The target is ribose 5-phosphate isomerase B, from bacteria.

Target sequence: MRIAIGSDHAGYEDPPPHYKPAIAAHLQSRGYELIDCGTDGPDSVDYPDYADKVCKVVLAGDADLGVLICGTGIGICMAANRHRGIRGAPVATEDMARLSRSHNNSNVICLGRRILSLDECINLLDIWLDTPYSHHPRHQRRIEKMD

Starting nanobody, numbered sequentially along the chain shown: EVQLLESGGGLVQAGDSLRLSCAASGRSLSYYTMGWFRQAPGKEREFVAAINRSGTRTYYADSVKGRFTISRDNAKNTVYLQMNSLKPEDTAIYYCAASRGFGLYGAENPLYYNYWGQGTQVTVSS

The predicted pose of the binder on its target:
């Protein structure tokens, strides 16, 4: 499975460990191939640019899923959801991780550096990655209305 | 709506090669992840191979890995399955399928696919 990862500067916000490189290392340790869409440092950048890069790669099918990080996860998720076919989920709880996959077929997870600890981000990301879409007809019908 | 038509099936001997084609009409294949499935008599439909929209990524069932190659030509609106080193166990009806999904995660599940062809018979005698 191939995963696109992107963040604004919140992914490199002090104190260490910095969230984006730590999450990327975790994904690599689980055997995932990564497409790193930036940013690559702490300099201030605009989160919509990185949402756009991750979403483009997911929509092309070059990555199966996307991971986005910003301060709260909300702004970058709003930006991601402007892309038709992207189903970005701002995840803060285990149920949100699980149900956004199983019910909503989310293809991009959005995490808040200032909302979650790094260990919480990694735990929620693993739940999200390990939860298959249910393919239940009622969920599929609702998804098709958004497309 | 896309319509899919498989061709290239037939009777061959073990060790032979065969190339299946899946021609699409009604819509460009560039909008779809594509897959091949097969169904032997009395068995469930089983995953064979999948290819992403651009053709840069492929995924194979373990039983065919190294012997079968999926490819696509979006300009010709066609997807292919090159089957080498055929075995009697490969005998089945082969189905082409198209999905509105973007990647290959879950592509082994028939429910991932929205459109199906009628199938083409492949028979491998020993």
């Amino acid at each position: 499975m191939r995963i696109a990862i992107g963040s604004d500067h919140a992914g490199y916000e002090d104190p260490p460990p910095h969230y984006k490189p730590a999450i990327a290392a975790h994904l690599q340790s689980r055997g995932y191939e990564l497409i790193d869409c930036g940013t690559d440092g702490p300099d201030s950048v605009d989160y919509p640019d990185y949402a756009d890069k991750v979403c483009k790669v997911v929509l092309a099918g070059d990555a199966d899923l996307g991971v986005l990080i910003c301060g709260t996860g909300i702004g970058i998720c709003m930006a991601a959801n402007r892309h038709r076919g992207i189903r970005g989920a701002p995840v803060a709880t285990e149920d949100m991780a699980r149900l956004s996959r199983s019910h909503n077929n989310s293809n991009v997870i959005c995490l808040g550096r200032r909302i979650l600890s790094l260990d919480e981000c990694i735990n929620l990301l693993d739940i999200w990655l390990d939860t298959p879409y249910s393919h239940h007809p009622r969920h599929q019908r609702r998804i098709e209305k958004m497309d | 709506e896309v319509q899919l038509l498989e061709s290239g099936g037939g009777l061959v001997q073990a060790g032979d090669s065969l190339r299946l084609s899946c021609a699409a009409s009604g819509r460009s294949l560039s909008y779809y992840t594509m897959g091949w499935f097969r169904q032997a008599p009395g068995k469930e439909r089983e995953f064979v191979a999948a290819i992403n929209r651009s053709g840069t990524r492929t995924y194979y069932a373990d039983s065919v890995k190294g012997r079968f190659t999926i490819s696509r030509d979006n300009a010709k609106n066609t997807v292919y399955l090159q089957m080498n080193s055929l075995k009697p166990e490969d005998t089945a009806i082969y189905y082409c399928a198209a999905s509105r999904g973007f990647g290959l995660y879950g592509a082994e599940n028939p429910l991932y696919y929205n459109y199906w062809g009628q199938g083409t018979q492949v028979t491998v005698s020993s």

Structures and outcomes alike were computed from modelled interfaces; none was measured in an experiment.

## Step 1: Y105A

The first mutation replaced Tyr105, in CDR3 of the binder, with alanine. Y105A was predicted to render the binder less potent at binding the target than the starting design, which was the working design here. Tyr105 had lain against the target's Met1, Asp64 and Leu65, and its side chain had hydrogen-bonded to the backbone of Leu129. Its own backbone also bonded to Asp64. Alanine kept that backbone bond and some contact with Asp64, but lost the rest. The likely reason is size: a methyl group cannot replace a ring and its hydroxyl. Tyr105 stayed in the working design.

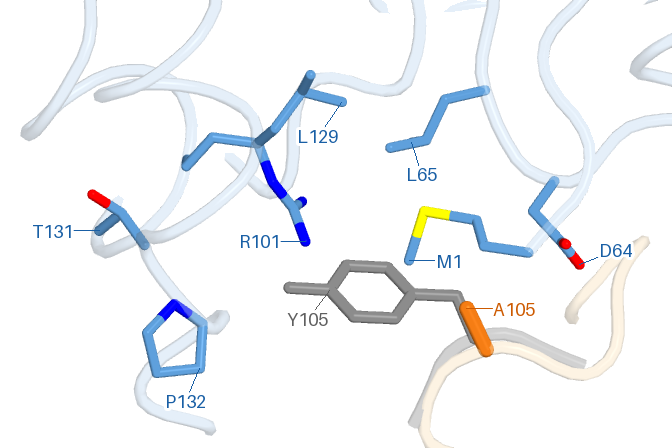
Close-up of Y105A, with the old side chain in gray, the new one in orange and target residues, including Met1, Asp64, Leu65 and Leu129, in blue. Each close-up shows one of several predicted models, with close polar atoms joined by dashes; some don't hold up in repeat predictions, and the text doesn't count them.

## Step 2: F102N

Next, Phe102, also in CDR3, became asparagine. The F102N mutation was predicted to compromise affinity for the target. Phe102 had rested on the target's Leu59 and Gly85; Asn102 touched Val58 and Leu59 instead. Elsewhere, binder residues Asn52, Arg53 and Ser54 gained contacts with Gly61, the backbone of Leu59 and Asp62, while Tyr105 lost its contact with Leu65. The gains did not make up the difference in the prediction, perhaps because a small polar side chain suits greasy Val58 and Leu59 less well than an aromatic ring. Phe102 was retained.

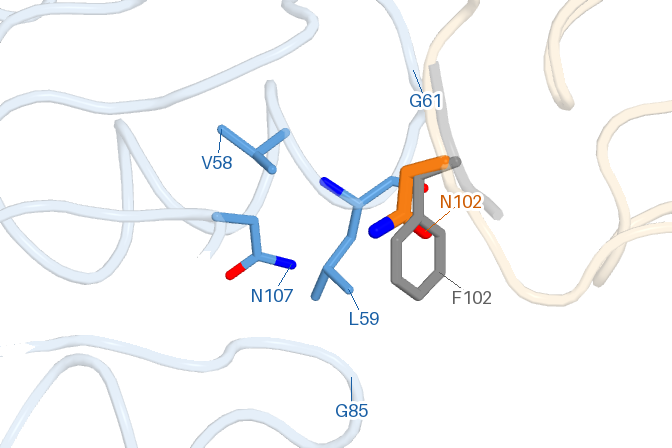
Close-up of F102N beside the target's Val58, Leu59 and Gly85.

## Step 3: N52H and Y112W

Two mutations came together: N52H in CDR2 and Y112W in CDR3. For the binder carrying both, association with the target was predicted to be strongly disfavored relative to the working design. The side chain of Asn52 had hydrogen-bonded to the backbone of Gly61, whereas Tyr112 had made only slight contact with His135. Neither new residue could be placed reliably in the model, so its contacts offer no explanation. Both replacements are larger than the originals and may have fitted poorly, but the pair cannot show which did the harm. The working design was unchanged.

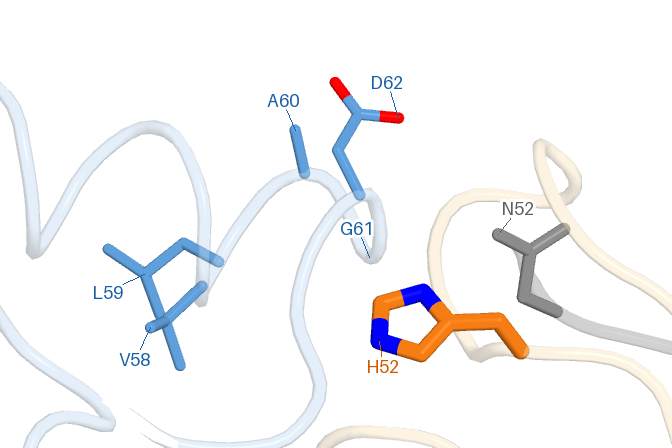
Close-up of N52H near the target's Leu59, Ala60, Gly61 and Asp62.

## Step 4: T33L and Y105R

This step paired T33L, in CDR1, with Y105R, in CDR3. Our model estimated that the combination greatly diminished binding. Thr33 had no lasting contact with the target, while Tyr105 had the broad set described in step 1. The model gave no dependable placement for either new side chain. Loss of the tyrosine ring is a plausible contributor, since arginine is long and charged rather than aromatic, but the effect of T33L was never separated from it. Thr33 and Tyr105 both remained.

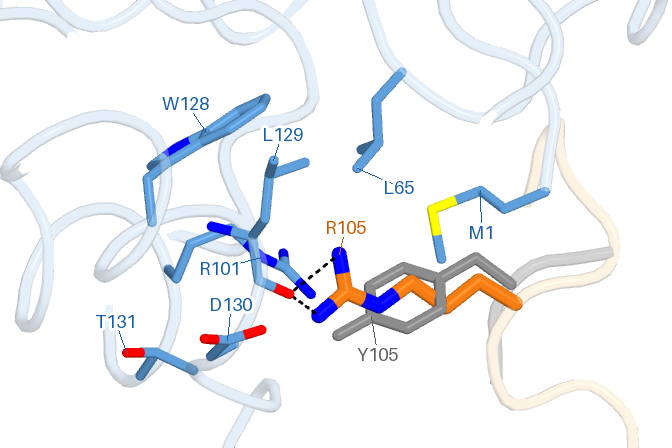
Close-up of Y105R near the target's Met1, Leu65, Arg101 and Leu129.

## Step 5: Y112P

Here Tyr112 changed alone, to proline. The Y112P variant was set against the working design, and its predicted binding to the target was found to be far inferior. That is a large effect for a residue that had only grazed His135, and the modelled position of Pro112 was too uncertain to account for it. Proline restricts the backbone, so it may have disturbed the shape of CDR3 rather than removed an important contact. The working design kept its tyrosine.

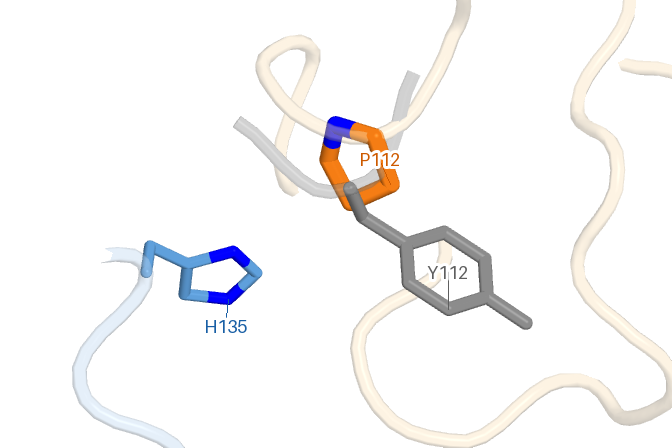
Close-up of Y112P beside the target's His135.

## Step 6: Y105S

Tyr105 was tested again, this time as serine. Y105S was predicted to render the binder less potent at binding the target. As with alanine, the backbone bond to Asp64 and a contact with that residue survived, while those with Met1, Leu65 and the backbone of Leu129 vanished. Serine does carry a hydroxyl, but its side chain is much shorter than tyrosine's, which probably explains why the polar group alone was no substitute. The working design still carried Tyr105.

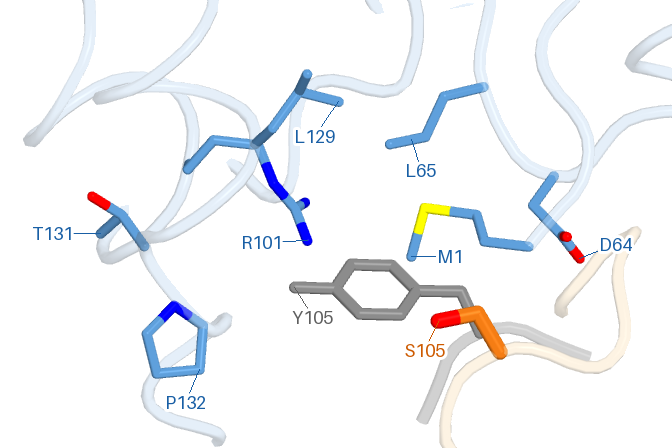
Close-up of Y105S near the target's Met1, Asp64, Leu65 and Leu129.

## Step 7: T56R and G101Q

Two mutations were made at once: T56R in CDR2 and G101Q in CDR3. Together they were predicted to boost affinity for the target. Thr56 had hydrogen-bonded to the target's Asp62; Arg56 formed a salt bridge with it, pairing opposite charges. Gly101 had no lasting contact, whereas Gln101 hydrogen-bonded to the target's Asn105. Asn52 also gained contacts with Gly61 and Asp62, and Arg53 gained a hydrogen bond to the backbone of Leu59, although Tyr105 lost its contact with Leu65. The added charge pairing and polar contacts may explain the gain, but the two mutations cannot be credited separately. Both were carried forward in a new working design.

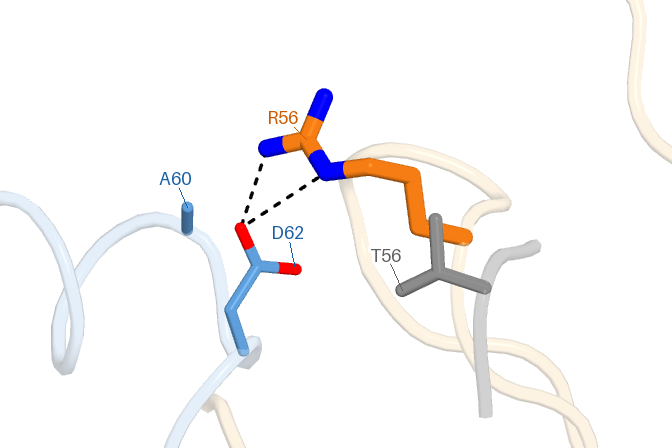
Close-up of T56R beside the target's Ala60 and Asp62.

## Step 8: R57H

Arg57, the CDR2 neighbor of the new Arg56, became histidine. For the binder carrying R57H, association with the target was predicted to be disfavored relative to the working design. Arg57 had formed a salt bridge with the target's Asp64, hydrogen-bonded to the backbone of Gly61 and lain against Arg2 and Asp62, despite sharing Arg2's positive charge. His57 kept only the contacts with Arg2 and Asp62. A new backbone-to-backbone bond between Ser54 and the target's Ala60 did not offset the change. Histidine is shorter and less reliably charged, which probably cost the pairing with Asp64. Arg57 stayed.

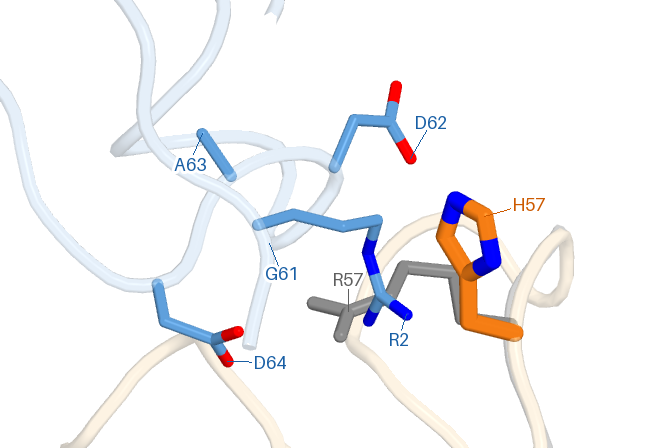
Close-up of R57H near the target's Arg2, Gly61, Asp62 and Asp64.

## Step 9: L104F

In CDR3, Leu104 was changed to phenylalanine. Our model estimated that L104F greatly boosted binding. The residue's own listed contact did not change: before and after, its backbone hydrogen-bonded to the target's Asp64. The differences lay next door, where Tyr105 now rested on Leu65 and Arg101 and bonded to the backbone of Leu129, though its own backbone bond to Asp64 was lost. Arg53 also lost contact with Leu59, and Ser54 its bond to Asp62. The bulky aromatic ring may have helped CDR3 present Tyr105, but this is only an inference. L104F joined the working design.

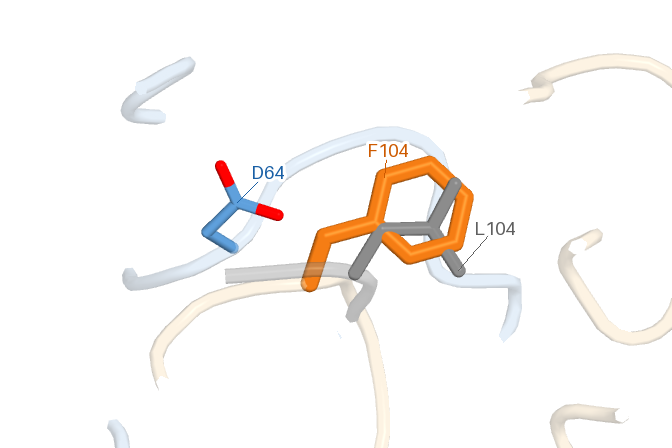
Close-up of L104F beside the target's Asp64.

## Step 10: N52H and Y112Q

N52H returned, now paired with Y112Q. The double variant was set against the working design, and its predicted binding to the target was found to be far inferior. By this point Asn52 was hydrogen-bonding to the backbone of Ala60 and Gly61 and to Asp62, as well as lying against Gly61. Tyr112 still made only a light contact with His135. Neither replacement had a trustworthy modelled position. Losing the compact amide of Asn52 may have mattered, yet the share due to Y112Q is unknown. Asn52 and Tyr112 were kept.

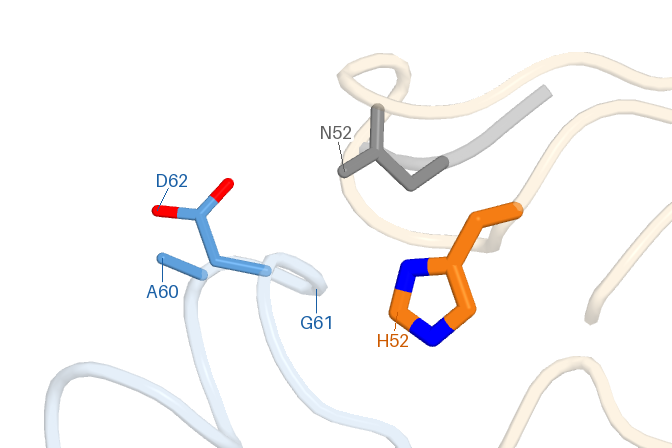
Close-up of N52H near the target's Ala60, Gly61 and Asp62.

## Step 11: N52Y and F104N

This step joined N52Y in CDR2 to F104N in CDR3. The pair was predicted to render the binder far less potent at binding the target. It put a bulky ring in place of the small Asn52 and removed the ring of Phe104. The model could not settle either new side chain, so no lost contact can be blamed with confidence. The size changes may have suited neither site, but their effects cannot be divided. The working design held.

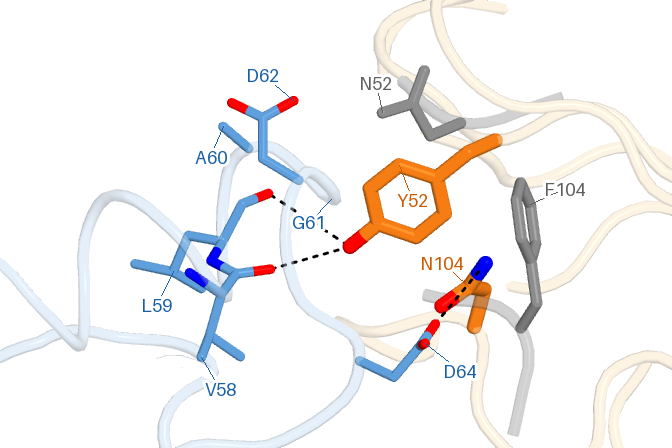
Close-up of N52Y and F104N near the target's Leu59, Gly61, Asp62 and Asp64.

## Step 12: S54D and R57Y

Two CDR2 mutations followed, S54D and R57Y. Together they were predicted to compromise affinity for the target severely. Ser54 had made slight contact with Asp62, while Arg57 had its salt bridge with Asp64 and its bond to the backbone of Gly61. The new residues had no reliable placement. Charge offers a plausible reason: the pair added a negative group and removed a positive one beside an acidic stretch of the target. Neither mutation was isolated here, and neither was adopted.

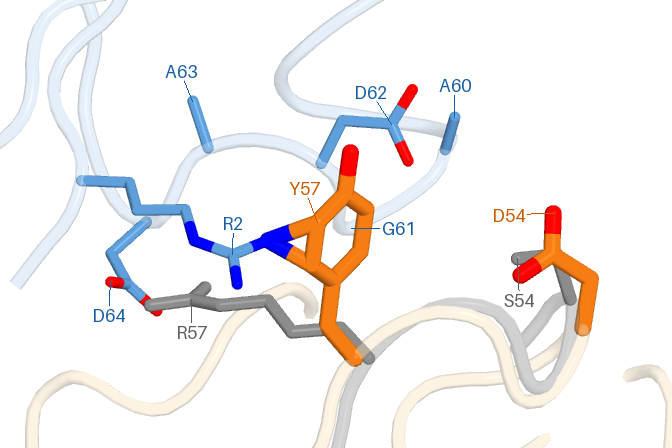
Close-up of S54D and R57Y near the target's Arg2, Gly61, Asp62 and Asp64.

## Step 13: F104M

Phe104 was next replaced by methionine. For the binder carrying F104M, association with the target was predicted to be strongly disfavored relative to the working design. The backbone bond from position 104 to Asp64 persisted, but Tyr105 lost its contacts with Leu65 and Arg101 and its bond to the backbone of Leu129. Arg53 regained contact with Leu59, Ser54 regained its bond to Asp62, and the binder's Arg100 formed a salt bridge with the target's Asp147. Methionine is greasy but not aromatic, so a ring at 104 may be what favors Tyr105's placement. Phe104 remained.

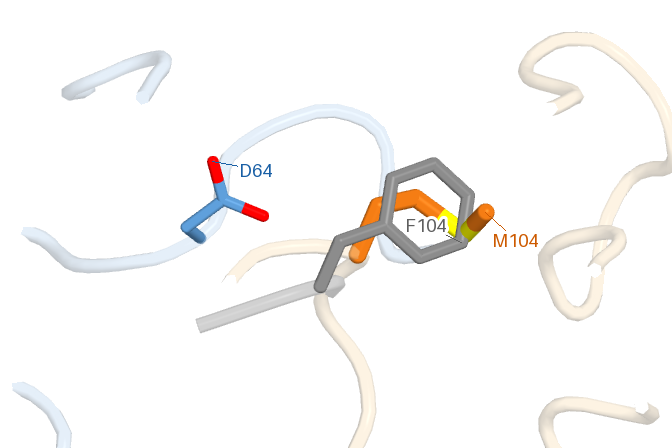
Close-up of F104M beside the target's Asp64.

## Step 14: F102R and Y105K

Two CDR3 aromatics were then exchanged for positive residues, through F102R and Y105K. Our model estimated that the pair greatly diminished binding. Phe102 had covered Leu59 and Gly85; Tyr105 had touched Met1, Leu65 and Arg101 and bonded to the backbone of Leu129. The replacements had no dependable modelled contacts. Swapping rings for charged chains probably suited the greasy target residues poorly, and Lys105 would also have brought positive charge toward Arg101. The separate costs remain unknown, and both aromatics stayed.

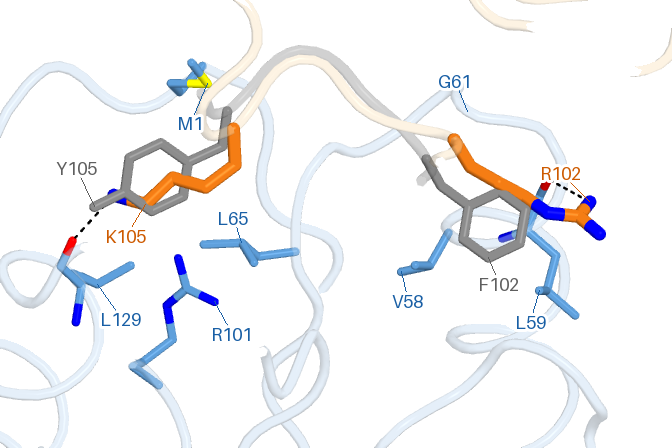
Close-up of F102R and Y105K near the target's Leu59, Leu65, Arg101 and Leu129.

## Step 15: N114I

Asn114, near the end of CDR3, became isoleucine. The N114I variant was set against the working design, and its predicted binding to the target was found to be inferior. Asn114 had only brushed the target's Gln140 and Glu144, and Ile114 had no lasting contact. Tyr105 exchanged its bond to the backbone of Leu129 for one to Arg101, while Tyr112 gained contacts with Tyr133 and His135. A greasy side chain probably suits polar Gln140 and Glu144 less well than an amide. Asn114 was kept.

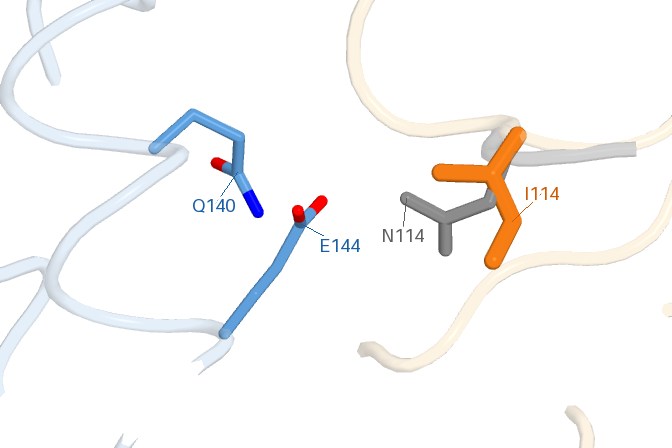
Close-up of N114I near the target's Gln140 and Glu144.

## The resulting design

The best design overall combined T56R, G101Q and L104F, and was predicted to bind far better than the starting nanobody.

Final nanobody: EVQLLESGGGLVQAGDSLRLSCAASGRSLSYYTMGWFRQAPGKEREFVAAINRSGRRTYYADSVKGRFTISRDNAKNTVYLQMNSLKPEDTAIYYCAASRQFGFYGAENPLYYNYWGQGTQVTVSS

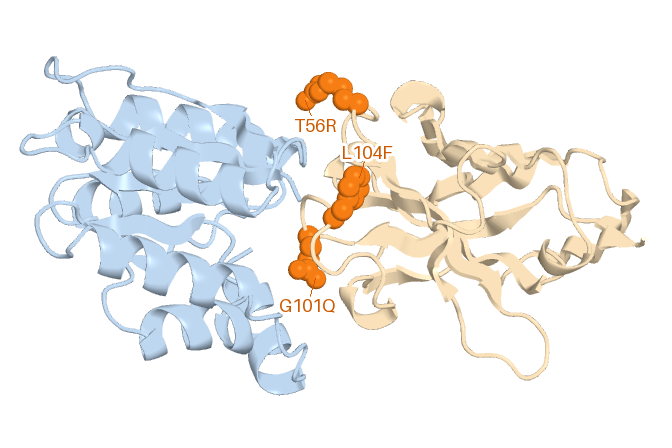
The whole final complex, with the target in pale blue, the binder in pale orange and the side chains changed from the start, at positions 56, 101 and 104, as orange spheres.

## What this target favors in a binder

The predictions favor positive side chains in CDR2 facing the target's acidic Asp62 and Asp64. Arg57 is the better supported case, since histidine alone was worse. Arg56 pairs with Asp62, but shares its credit with Gln101, a polar residue that reaches Asn105. Adding negative charge at position 54 looks unwise, though it was tried only alongside the loss of Arg57. A compact amide at position 52 also seems to suit the Ala60–Asp62 stretch; histidine and tyrosine fared badly there, but always with a second mutation.

In CDR3, the predictions favor aromatic residues at 102, 104 and 105. Phe102 covers Leu59, and asparagine was a poorer substitute. Tyr105 needs both its ring and its reach, as alanine and serine each fell short. Phe104 outperformed leucine and methionine, apparently through its effect on Tyr105 rather than through new contacts of its own. Arginine or lysine in place of these aromatics is best avoided, although that evidence comes only from paired mutations.

Toward the end of the loop, proline at 112 and isoleucine at 114 are also best avoided. Light contact with the target did not make either position free to change.